# Shaping a nanobody against DnaJ

The target is the molecular chaperone DnaJ from Acidobacteriota, or possibly one domain of it. The site is mostly helical, with aromatic and aliphatic side chains lying among charged ones. All structures and outcomes here come from computer prediction, and none has been tested experimentally.

Target sequence: MAGLVPSTASDHRDPEALHVRAAELQSILETRLADVDRLGSELAMFTMSYRQRVGLLYEQLDELEREIAEAEHDVRAAREGGSASADRPPPARPEPLPRFTTDAVRKLFRDVAKAIHPDLAGDELARHRRHMLMVEANRAYAVGDEERLRAILEAWGRRLEPVQGEDSNATARIARRIQQLEEQITVADSELAALHDSPMWKLKAMVDEASGRGRDLVRDMVGRLKRDILVAHNRLDAIRSIR

The starting binder, a nanobody of 126 residues: QVQLVESGGGLVQAGDSLRLSCAASGRSFSNYVFAWFRQAPGKEREFVAAIMWPPDPTYYADSVRGRFTISKDNAKNTVNLRMNSLKSEDTAIYYCAAGNIFYTDNMSSPESYDYWGQGTQVTVSS

Predicted structure:
Amino acid sequence: MAGLVPSTASDHRDPEALHVRAAELQSILETRLADVDRLGSELAMFTMSYRQRVGLLYEQLDELEREIAEAEHDVRAAREGGSASADRPPPARPEPLPRFTTDAVRKLFRDVAKAIHPDLAGDELARHRRHMLMVEANRAYAVGDEERLRAILEAWGRRLEPVQGEDSNATARIARRIQQLEEQITVADSELAALHDSPMWKLKAMVDEASGRGRDLVRDMVGRLKRDILVAHNRLDAIRSIR
Amino acid sequence: QVQLVESGGGLVQAGDSLRLSCAASGRSFSNYVFAWFRQAPGKEREFVAAIMWPPDPTYYADSVRGRFTISKDNAKNTVNLRMNSLKSEDTAIYYCAAGNIFYTDNMSSPESYDYWGQGTQVTVSS
């Protein structure tokens, strides 16, 4: 049966072409969402590993450098006739920043929390993504950043709205579905771009490139840091032995 | 107290080079990303360049890629921005910023940064 849509339909496109287009967009969207979830998970795993392997060693070295600076100060003070006080007044604890909230900020935060709550996610990767947005929302709320909260809600709201069917016009319904798919693809592409903008992504890319050349950059960093920690320990011991 | 202090701004002619410096003090900045932002009159603050602690990956806005170079001097605890082939559209107040890499989700977003300098003026005349 060779059914052509009559050319008298001036307001609508060929329904078969619209269905093909919708199917193409659905496939593109599924690929984009899979990439967002996969790359986001890979980045989260790398970040956790890097913090455990490298981040903690930097914190350890920083503490040693603080101790060395204190020990050097005490030796100088003792030689110049000053008292080497083991009891420096601790710095005052940083006061927690006062939370500034307005009714507008509180309402925006509630709207964000309702929209992106991780407990509503259908899978682990979507739940992780929603969790990261909630962390960002909590941070914005703590400082009263109304613009940031509004941006989160706006971007998320576009993803959650269901396709509304108009029962009497299947062509209008499929056209609306196409528009929704295009919007969802745009949001997904924005999420991929944001992922690539993160500092940890840049670091991971460098590590992965080096791995392709047979070099383990993280292992090299760990080795360097462990040597620096050992040197710092020995320096601290030498300064303290002067006493 | 934590301080970021920019220096090196000034008035230059188009095509000239200029070097900005950001001195960081008051804490260790291990595990931090440092960035330069700029703000022209009547415009929003714009990302320019960023550098992380070793292995020192760098990132640049498209408008400055190939002309600007961000670098660190670990001994002096400074971050530098070498600006070559300056154009009139580079005229702005340049700000140094620092953010913890584990909590920074977008290097291009000013909200990702915990510490800010006071800024230094760069003016490029034609």
């Amino acid at each position: 049966m060779a059914g052509l849509v009559p050319s008298t339909a001036s307001d609508h496109r060929d329904p078969e072409a619209l269905h093909v287009r919708a199917a193409e967009l659905q496939s593109i969207l599924e690929t984009r969402l899979a990439d967002v979830d996969r790359l986001g998970s890979e980045l989260a795993m790398f970040t956790m590993s890097y913090r455990q392997r490298v981040g903690l060693l930097y914190e350890q070295l920083d503490e040693l450098e603080r101790e060395i600076a204190e020990a050097e100060h005490d030796v100088r003070a003792a030689r110049e006739g000053g008292s080497a006080s083991a009891d420096r007044p601790p710095p005052a604890r940083p006061e927690p920043l006062p939370r500034f909230t307005t009714d507008a900020v509180r309402k925006l935060f509630r709207d964000v929390a309702k929209a992106i709550h991780p407990d509503l996610a259908g899978d682990e990767l979507a739940r992780h993504r929603r969790h990261m947005l909630m962390v960002e929302a909590n941070r914005a709320y703590a400082v009263g950043d109304e613009e940031r909260l509004r941006a989160i809600l706006e971007a998320w709201g576009r993803r959650l709205e269901p396709v509304q069917g108009e029962d009497s016009n299947a062509t209008a319904r499929i056209a609306r579905r196409i528009q929704q798919l295009e919007e969802q693809i745009t949001v997904a592409d924005s999420e991929l771009a944001a992922l690539h903008d993160s500092p940890m992504w840049k670091l991971k890319a460098m590590v992965d490139e080096a791995s392709g050349r047979g070099r383990d950059l993280v292992r090299d960093m760990v080795g360097r840091l462990k040597r620096d920690i050992l040197v710092a320990h020995n320096r601290l011991d030498a300064i303290r032995s002067i006493r | 107290q934590v301080q970021l202090v920019e220096s090196g701004g000034g008035l230059v002619q188009a095509g000239d080079s200029l070097r900005l410096s950001c001195a960081a003090s008051g804490r260790s900045f291990s595990n931090y990303v440092f960035a330069w932002f700029r703000q022209a009159p009547g415009k929003e603050r714009e990302f320019v360049a960023a550098i992380m602690w070793p292995p020192d990956p760098t990132y640049y806005a498209d408008s400055v890629r190939g002309r600007f170079t961000i670098s660190k001097d670990n001994a002096k605890n400074t971050v530098n921005l070498r600006m070559n082939s300056l154009k009139s559209e580079d005229t702005a107040i340049y700000y140094c910023a620092a953010g913890n890499i584990f909590y920074t989700d977008n290097m291009s977003s000013p909200e990702s940064y915990d510490y800010w300098g006071q800024g230094t003026q760069v003016t490029v005349s034609s």

Numbering runs sequentially along each chain and follows no antibody scheme. At the start, the binder's CDR1 loop lies by target Y58 and D62, CDR2 reaches target L203, M206 and M221, and CDR3 runs from target Y50 to D197 and P199. Each step makes replacements in the current lead, the best design so far, and is compared with it.

## Across the binding loops

How does the starting design respond to S30→Q/P57→Q?

It ranks far lower, and the start remains the current lead. Binder S30 packs on target Y58 and hydrogen-bonds to D62, while binder P57 rests on target M206. Glutamine is longer than serine and more flexible and polar than proline, so either contact could suffer. The variant has no reliable pose from which to judge.

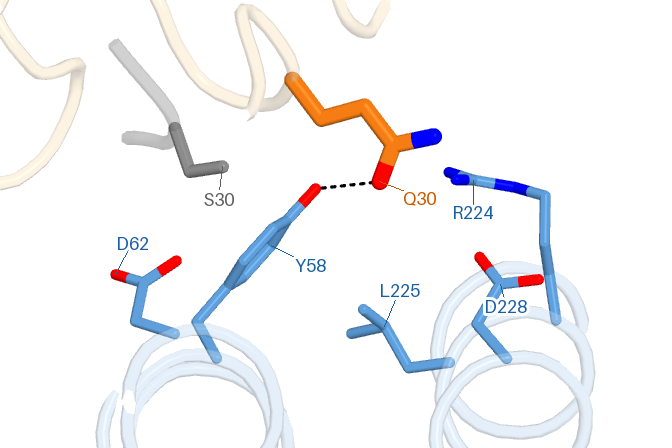
S30→Q near target Y58 and D62, with the old side chain gray, the new one orange and target residues blue. Here and below, any dashes link polar atoms that lie close in one sampled model; the discussion ignores those that don't recur across predictions.

What follows from N31→I/Y103→R?

Predicted affinity is much lower, so neither replacement is kept. Binder N31 only grazes target G55 and Y58, and binder Y103 has no consistent partner, yet the variant cannot be placed with confidence. The original contacts do not explain a loss this large.

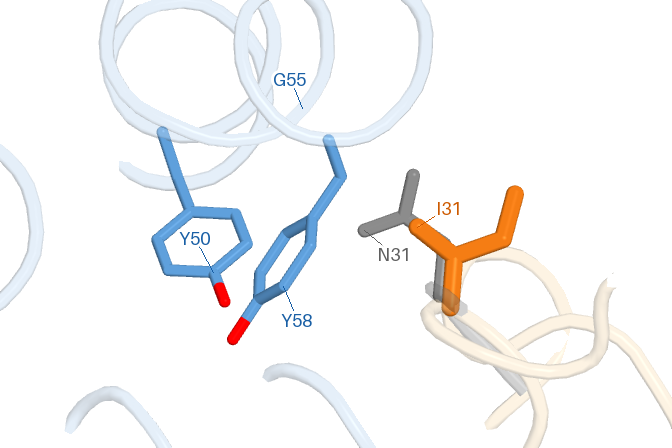
N31→I, laid onto the earlier design's pose, beside target Y50, G55 and Y58.

Where does S28→T/D105→R leave the design?

It ranks far higher and becomes the current lead. Binder T28 still packs on target D62, though without serine's hydrogen bond. Binder D105 only brushed target A194 and S198, whereas arginine forms a salt bridge with target E136, despite lying near the like-charged R148. Binder M52 also gains packing on target K202. Reversing the charge may suit the nearby acidic residues, but the two replacements are not tested separately.

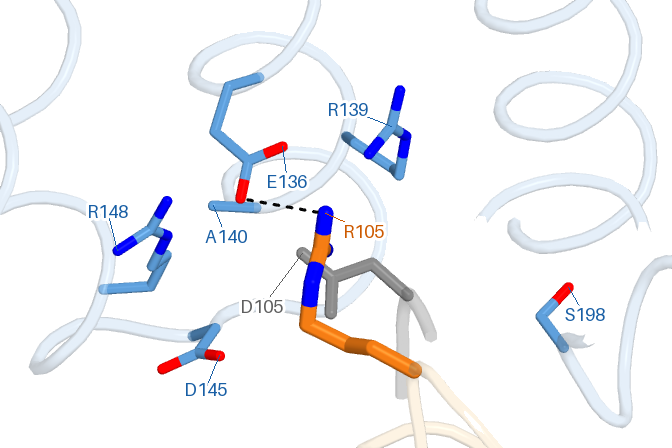
D105→R among target E136, R139, D145 and R148.

## The nonpolar surface around target P199

What is the effect of P54→I/P55→F/F102→V?

Predicted affinity is higher, and all three replacements carry forward. Binder I54 keeps proline's contact with target Y58 and adds M221. Binder F55 extends from target L203 and M206 to L217 and M221, plausibly covering this greasy patch more fully.

In CDR3, V102 keeps target Y50 but gives up phenylalanine's contacts with R51, G55 and M200. Binder N31 now hydrogen-bonds to target Y50, and binder I101 packs on it. The set wins even though binder T28, Y59 and M107 lose contacts with target D62, D197 and S198, respectively.

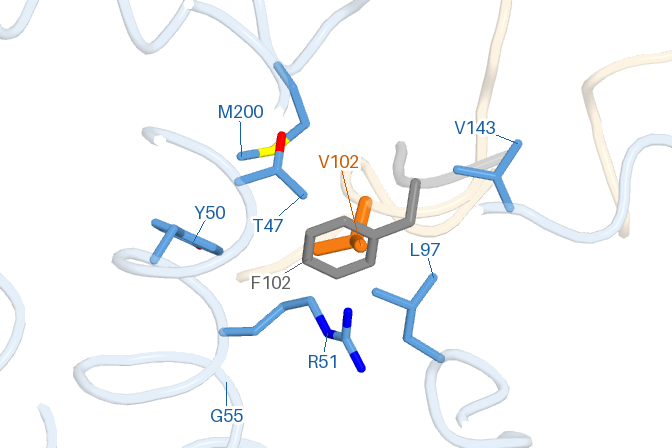
F102→V beside target Y50, R51, G55 and M200.

How does M52→F/I54→P/F55→P compare?

This variant ranks lower and is set aside. The restored binder P54 hardly reaches target Y58, and P55 holds only M206, leaving L217 and M221 behind. Binder F52 keeps target P199 but trades L203 for K202, while binder I101 picks up L203. The result supports the value of larger hydrophobic side chains at 54 and 55, although F52 may share the blame.

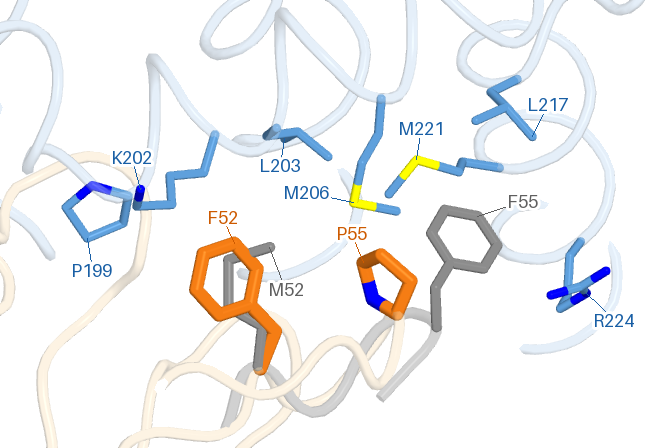
F55→P and M52→F with target P199, K202, L203, M206, L217 and M221.

What happens with T104→S/R105→L?

The current lead stays, because predicted affinity is far lower. Binder S104 packs on target P199, as threonine does. Binder R105, which in this lead sits near the like-charged target R139, gives way to a leucine that packs on that residue. Binder M107 loses its packing on target D197. Losing threonine's methyl group or placing leucine amid charges could be costly, but the contacts hardly account for the size of the drop.

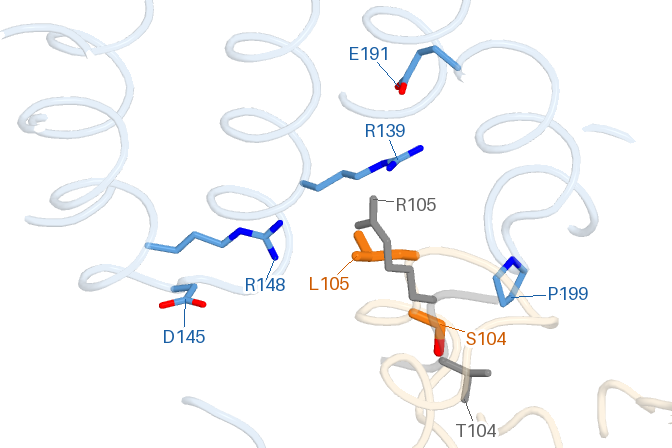
R105→L and T104→S near target R139, D145, R148 and P199.

## The helix bearing target Y50 and Y58

What does S30→G do on its own?

It ranks higher, giving a new current lead. Serine packs on target Y58, whereas glycine hydrogen-bonds to it through the backbone. Binder R27 also gains a salt bridge with target E59, and the backbone of binder T28 bonds to target D62. With no side chain and more backbone freedom, glycine probably lets CDR1 settle against this helix.

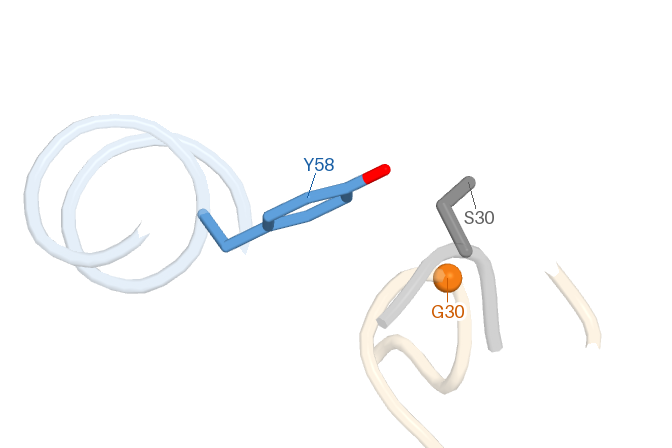
S30→G next to target Y58.

And V102→Y, also alone?

Predicted affinity is lower, so valine stays. In the current lead, binder V102 packs on target Y50 and R51. Tyrosine adds T47, V143 and M200, and binder M107 gains target K202. However, binder R27 loses its salt bridge to target E59 and its packing on D62, and binder G30 loses its bond to Y58. The larger ring seems to gain local contact at the expense of CDR1's fit.

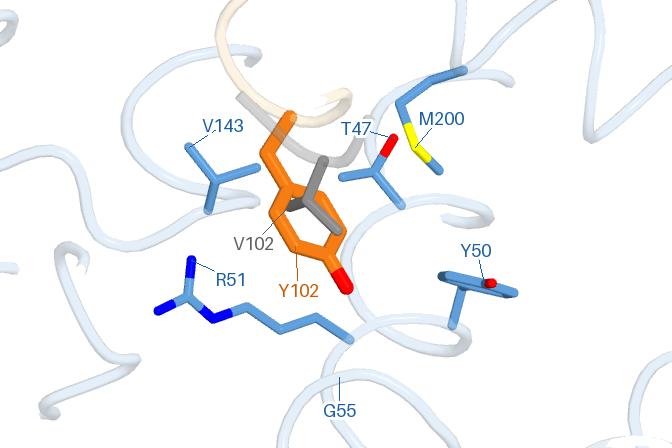
V102→Y among target T47, Y50, R51, V143 and M200.

How does the design fare with Y32→I/N100→Y?

It ranks much lower and is not retained. Binder Y32 and N100 merely skim target E95 and E59, respectively, and neither new side chain finds a lasting partner. The pose shifts, breaking the links from binder R27 to target E59, T28 to D62 and I101 to Y50. The original residues may help by supporting the shape of the loops.

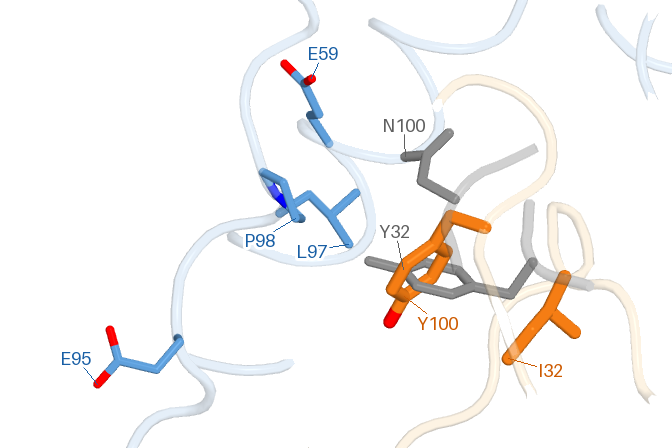
N100→Y and Y32→I near target E59, E95, L97 and P98.

What comes of G30→L/V33→M/R105→K?

The combination ranks lower, leaving the current lead in place. Binder L30 packs on target Y58 and L225 in place of glycine's backbone bond. Binder M33 turns a faint contact with target P199 into packing, while K105, like the arginine in this lead, touches the target only lightly. Binder M107 gains target K202, but binder R27 and Y115 lose their polar links to target E59 and E95. Leucine may crowd CDR1, though its effect is not isolated.

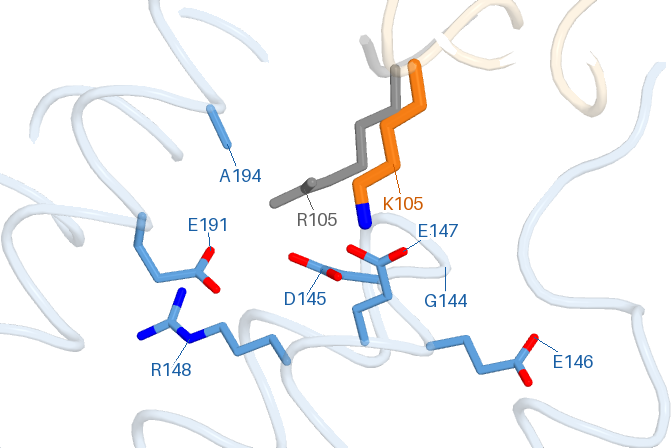
R105→K near target D145, R148, E191 and A194.

What is the result of N31→F/T104→Y?

Predicted affinity is far lower, and both replacements are dropped. Binder N31 hydrogen-bonds to target Y50 and packs on Y50 and Y58, while binder T104 lies against target P199. Phenylalanine cannot make that side-chain hydrogen bond, and either ring might be too bulky. With no dependable pose for the variant, these remain possibilities.

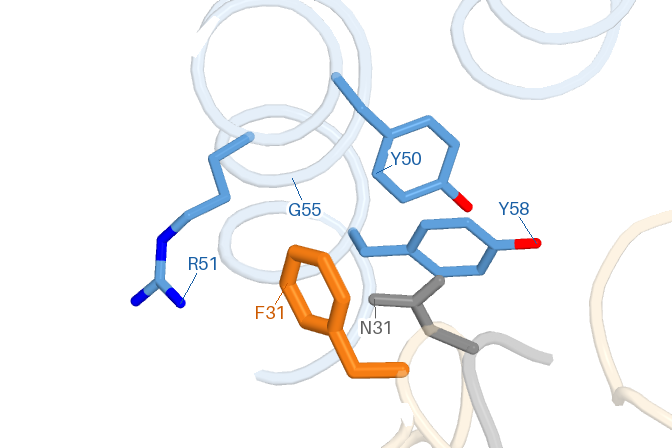
N31→F beside target Y50, R51, G55 and Y58.

## CDR3 and its neighbors

Where does Y59→F/R105→A rank?

It comes out about level, and the current lead is unchanged. Binder F59 packs on target K202 just as tyrosine does, suggesting that the hydroxyl matters little. Binder A105 retains only light contact with target A194 and S198. The pose shifts and binder Y115 loses its bond to target E95. Whatever arginine contributed earlier, it appears dispensable in this combination.

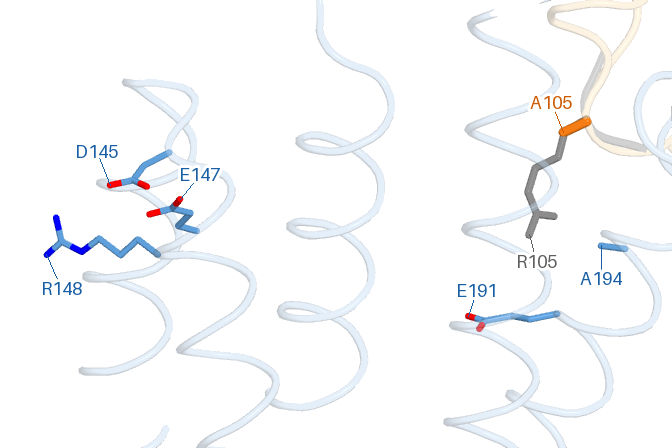
R105→A near target D145, R148, E191 and A194.

What about N31→V/T104→F?

The variant ranks far lower and is discarded, again without a trustworthy pose. Valine cannot reproduce the hydrogen bond from binder N31 to target Y50, and phenylalanine puts a ring where binder T104 meets target P199. Every hydrophobic replacement at 31 so far accompanies a large loss, but always with a second change.

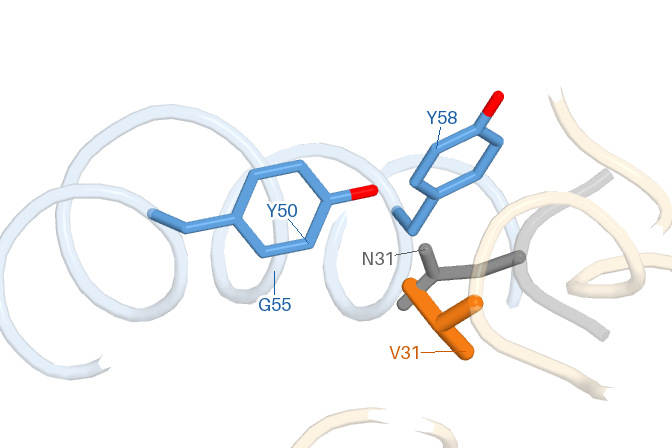
N31→V beside target Y50, G55 and Y58.

How does S108→K affect the design?

Predicted affinity is essentially unchanged, so the current lead keeps serine. Binder S108 bonds to target D197 through both backbone and side chain, whereas lysine packs on it and forms a salt bridge. Binder M107 gains target K202 but loses a backbone bond to D197, and the salt bridge from binder R27 to target E59 disappears. The gains and losses seem to cancel.

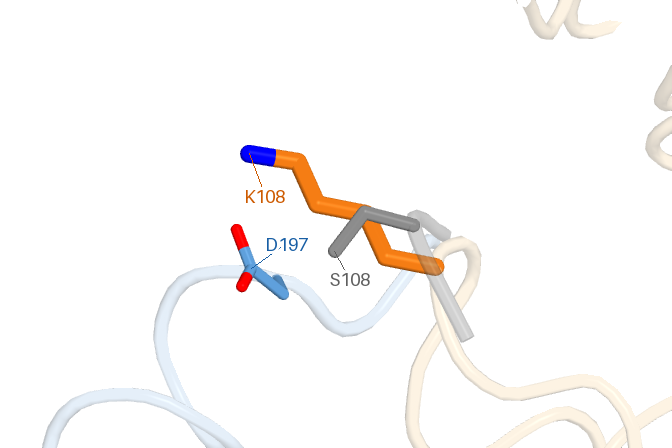
S108→K next to target D197.

What does R105→Q/S108→R bring?

The ranking hardly moves, and the current lead stands. Binder Q105 lightly brushes target A194, D197 and S198. Binder R108, like lysine, trades serine's hydrogen bonds for packing and a salt bridge with target D197. Binder M107 again gains K202 and loses a backbone bond to D197, while binder M52 and Y103 lose target L203 and P98. Pairing charges here again brings no net predicted benefit.

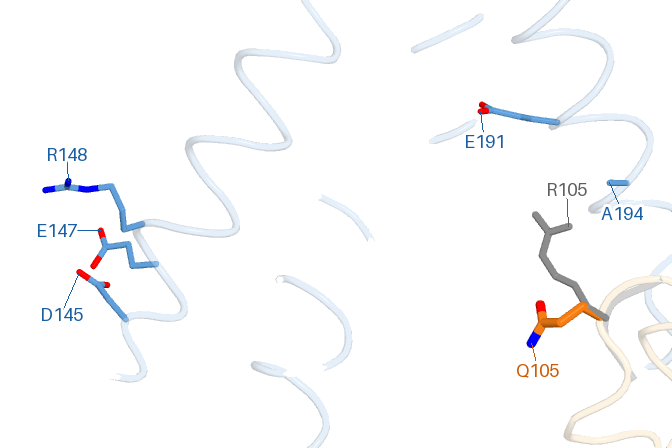
R105→Q near target D145, R148, E191 and A194.

How does T104→V turn out?

It ranks about the same and is not adopted. Valine has nearly threonine's shape and packs on target P199 too, although binder R27 and Y115 lose their links to target E59 and E95. Compact, branched shape probably matters more than the hydroxyl, which would fit the losses in variants carrying serine, tyrosine or phenylalanine here.

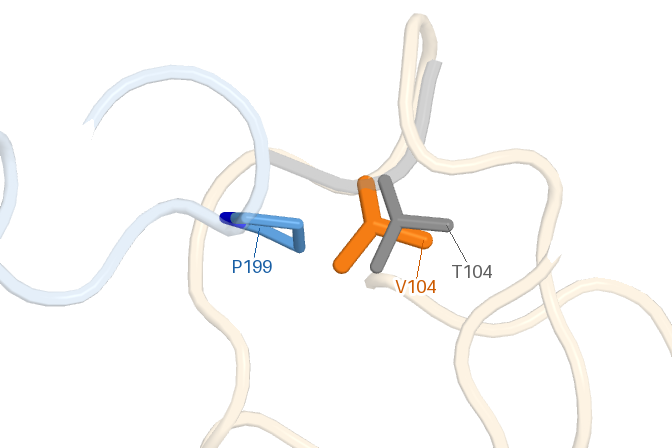
T104→V against target P199.

What is the outcome of G30→D/V102→R?

Predicted affinity is much lower, and the current lead remains. Binder D30 packs on target Y58 without glycine's backbone bond. Binder R102 packs on target Y50 and G55 and forms a salt bridge with E59, but also comes close to the positive R51. Binder R27 loses E59 and binder T28 loses its bonds to D62, while binder M107 gains K202. Charge repulsion and a disturbed CDR1 could both contribute.

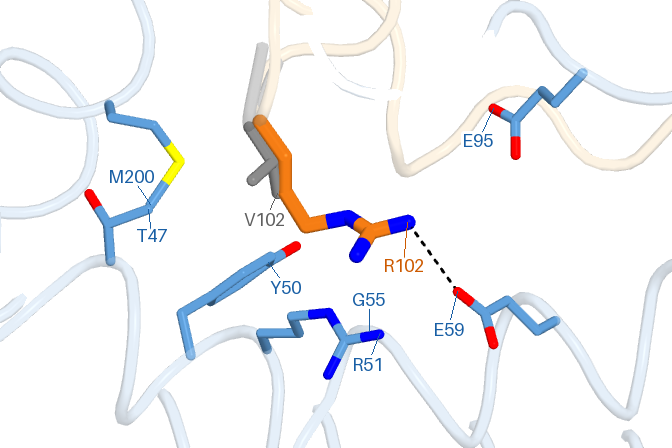
V102→R among target Y50, R51, G55 and E59.

## What this target wants

The best design overall carries S28→T/S30→G/P54→I/P55→F/F102→V/D105→R. It ranks far higher than the start, and its interface is predicted with confidence.

Final sequence: QVQLVESGGGLVQAGDSLRLSCAASGRTFGNYVFAWFRQAPGKEREFVAAIMWIFDPTYYADSVRGRFTISKDNAKNTVNLRMNSLKSEDTAIYYCAAGNIVYTRNMSSPESYDYWGQGTQVTVSS

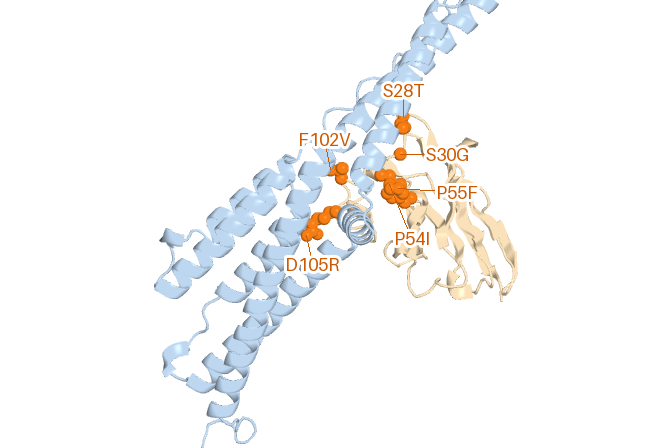
The whole final complex, with the target pale blue, the binder pale orange and side chains that differ from the start shown as orange spheres.

The predictions favor a CDR1 that makes polar contacts along the target helix. Binder G30 bonds to target Y58, T28 to D62 and N31 to Y50, while R27 pairs with E59, D62 and E95. Glycine at 30 is the only improvement shown by a single replacement.

In CDR2 they favor substantial hydrophobic side chains, with binder I54 and F55 together covering target Y58, L203, M206, L217 and M221. Binder M52 and P57 add nonpolar packing, and an aromatic ring at 59 rests on target K202.

In CDR3 they favor branched side chains: binder I101 on target Y50, P199 and M200, V102 on Y50 and R51, and threonine or valine at 104 on P199. Binder M107 and S108 hold target D197 through hydrogen bonds. Position 108 tolerates lysine or arginine, and 105 accepts alanine or glutamine in the combinations tried.

The predictions disfavor tyrosine at 102. On the weaker evidence of combined replacements, they also argue against larger side chains at 30, hydrophobic ones at 31, a return to proline at 54 and 55, arginine at 102, rings at 104, and the pairs Y32→I/N100→Y and T104→S/R105→L. Extra packing or a new salt bridge tends not to raise predicted affinity when it costs CDR1 its polar contacts.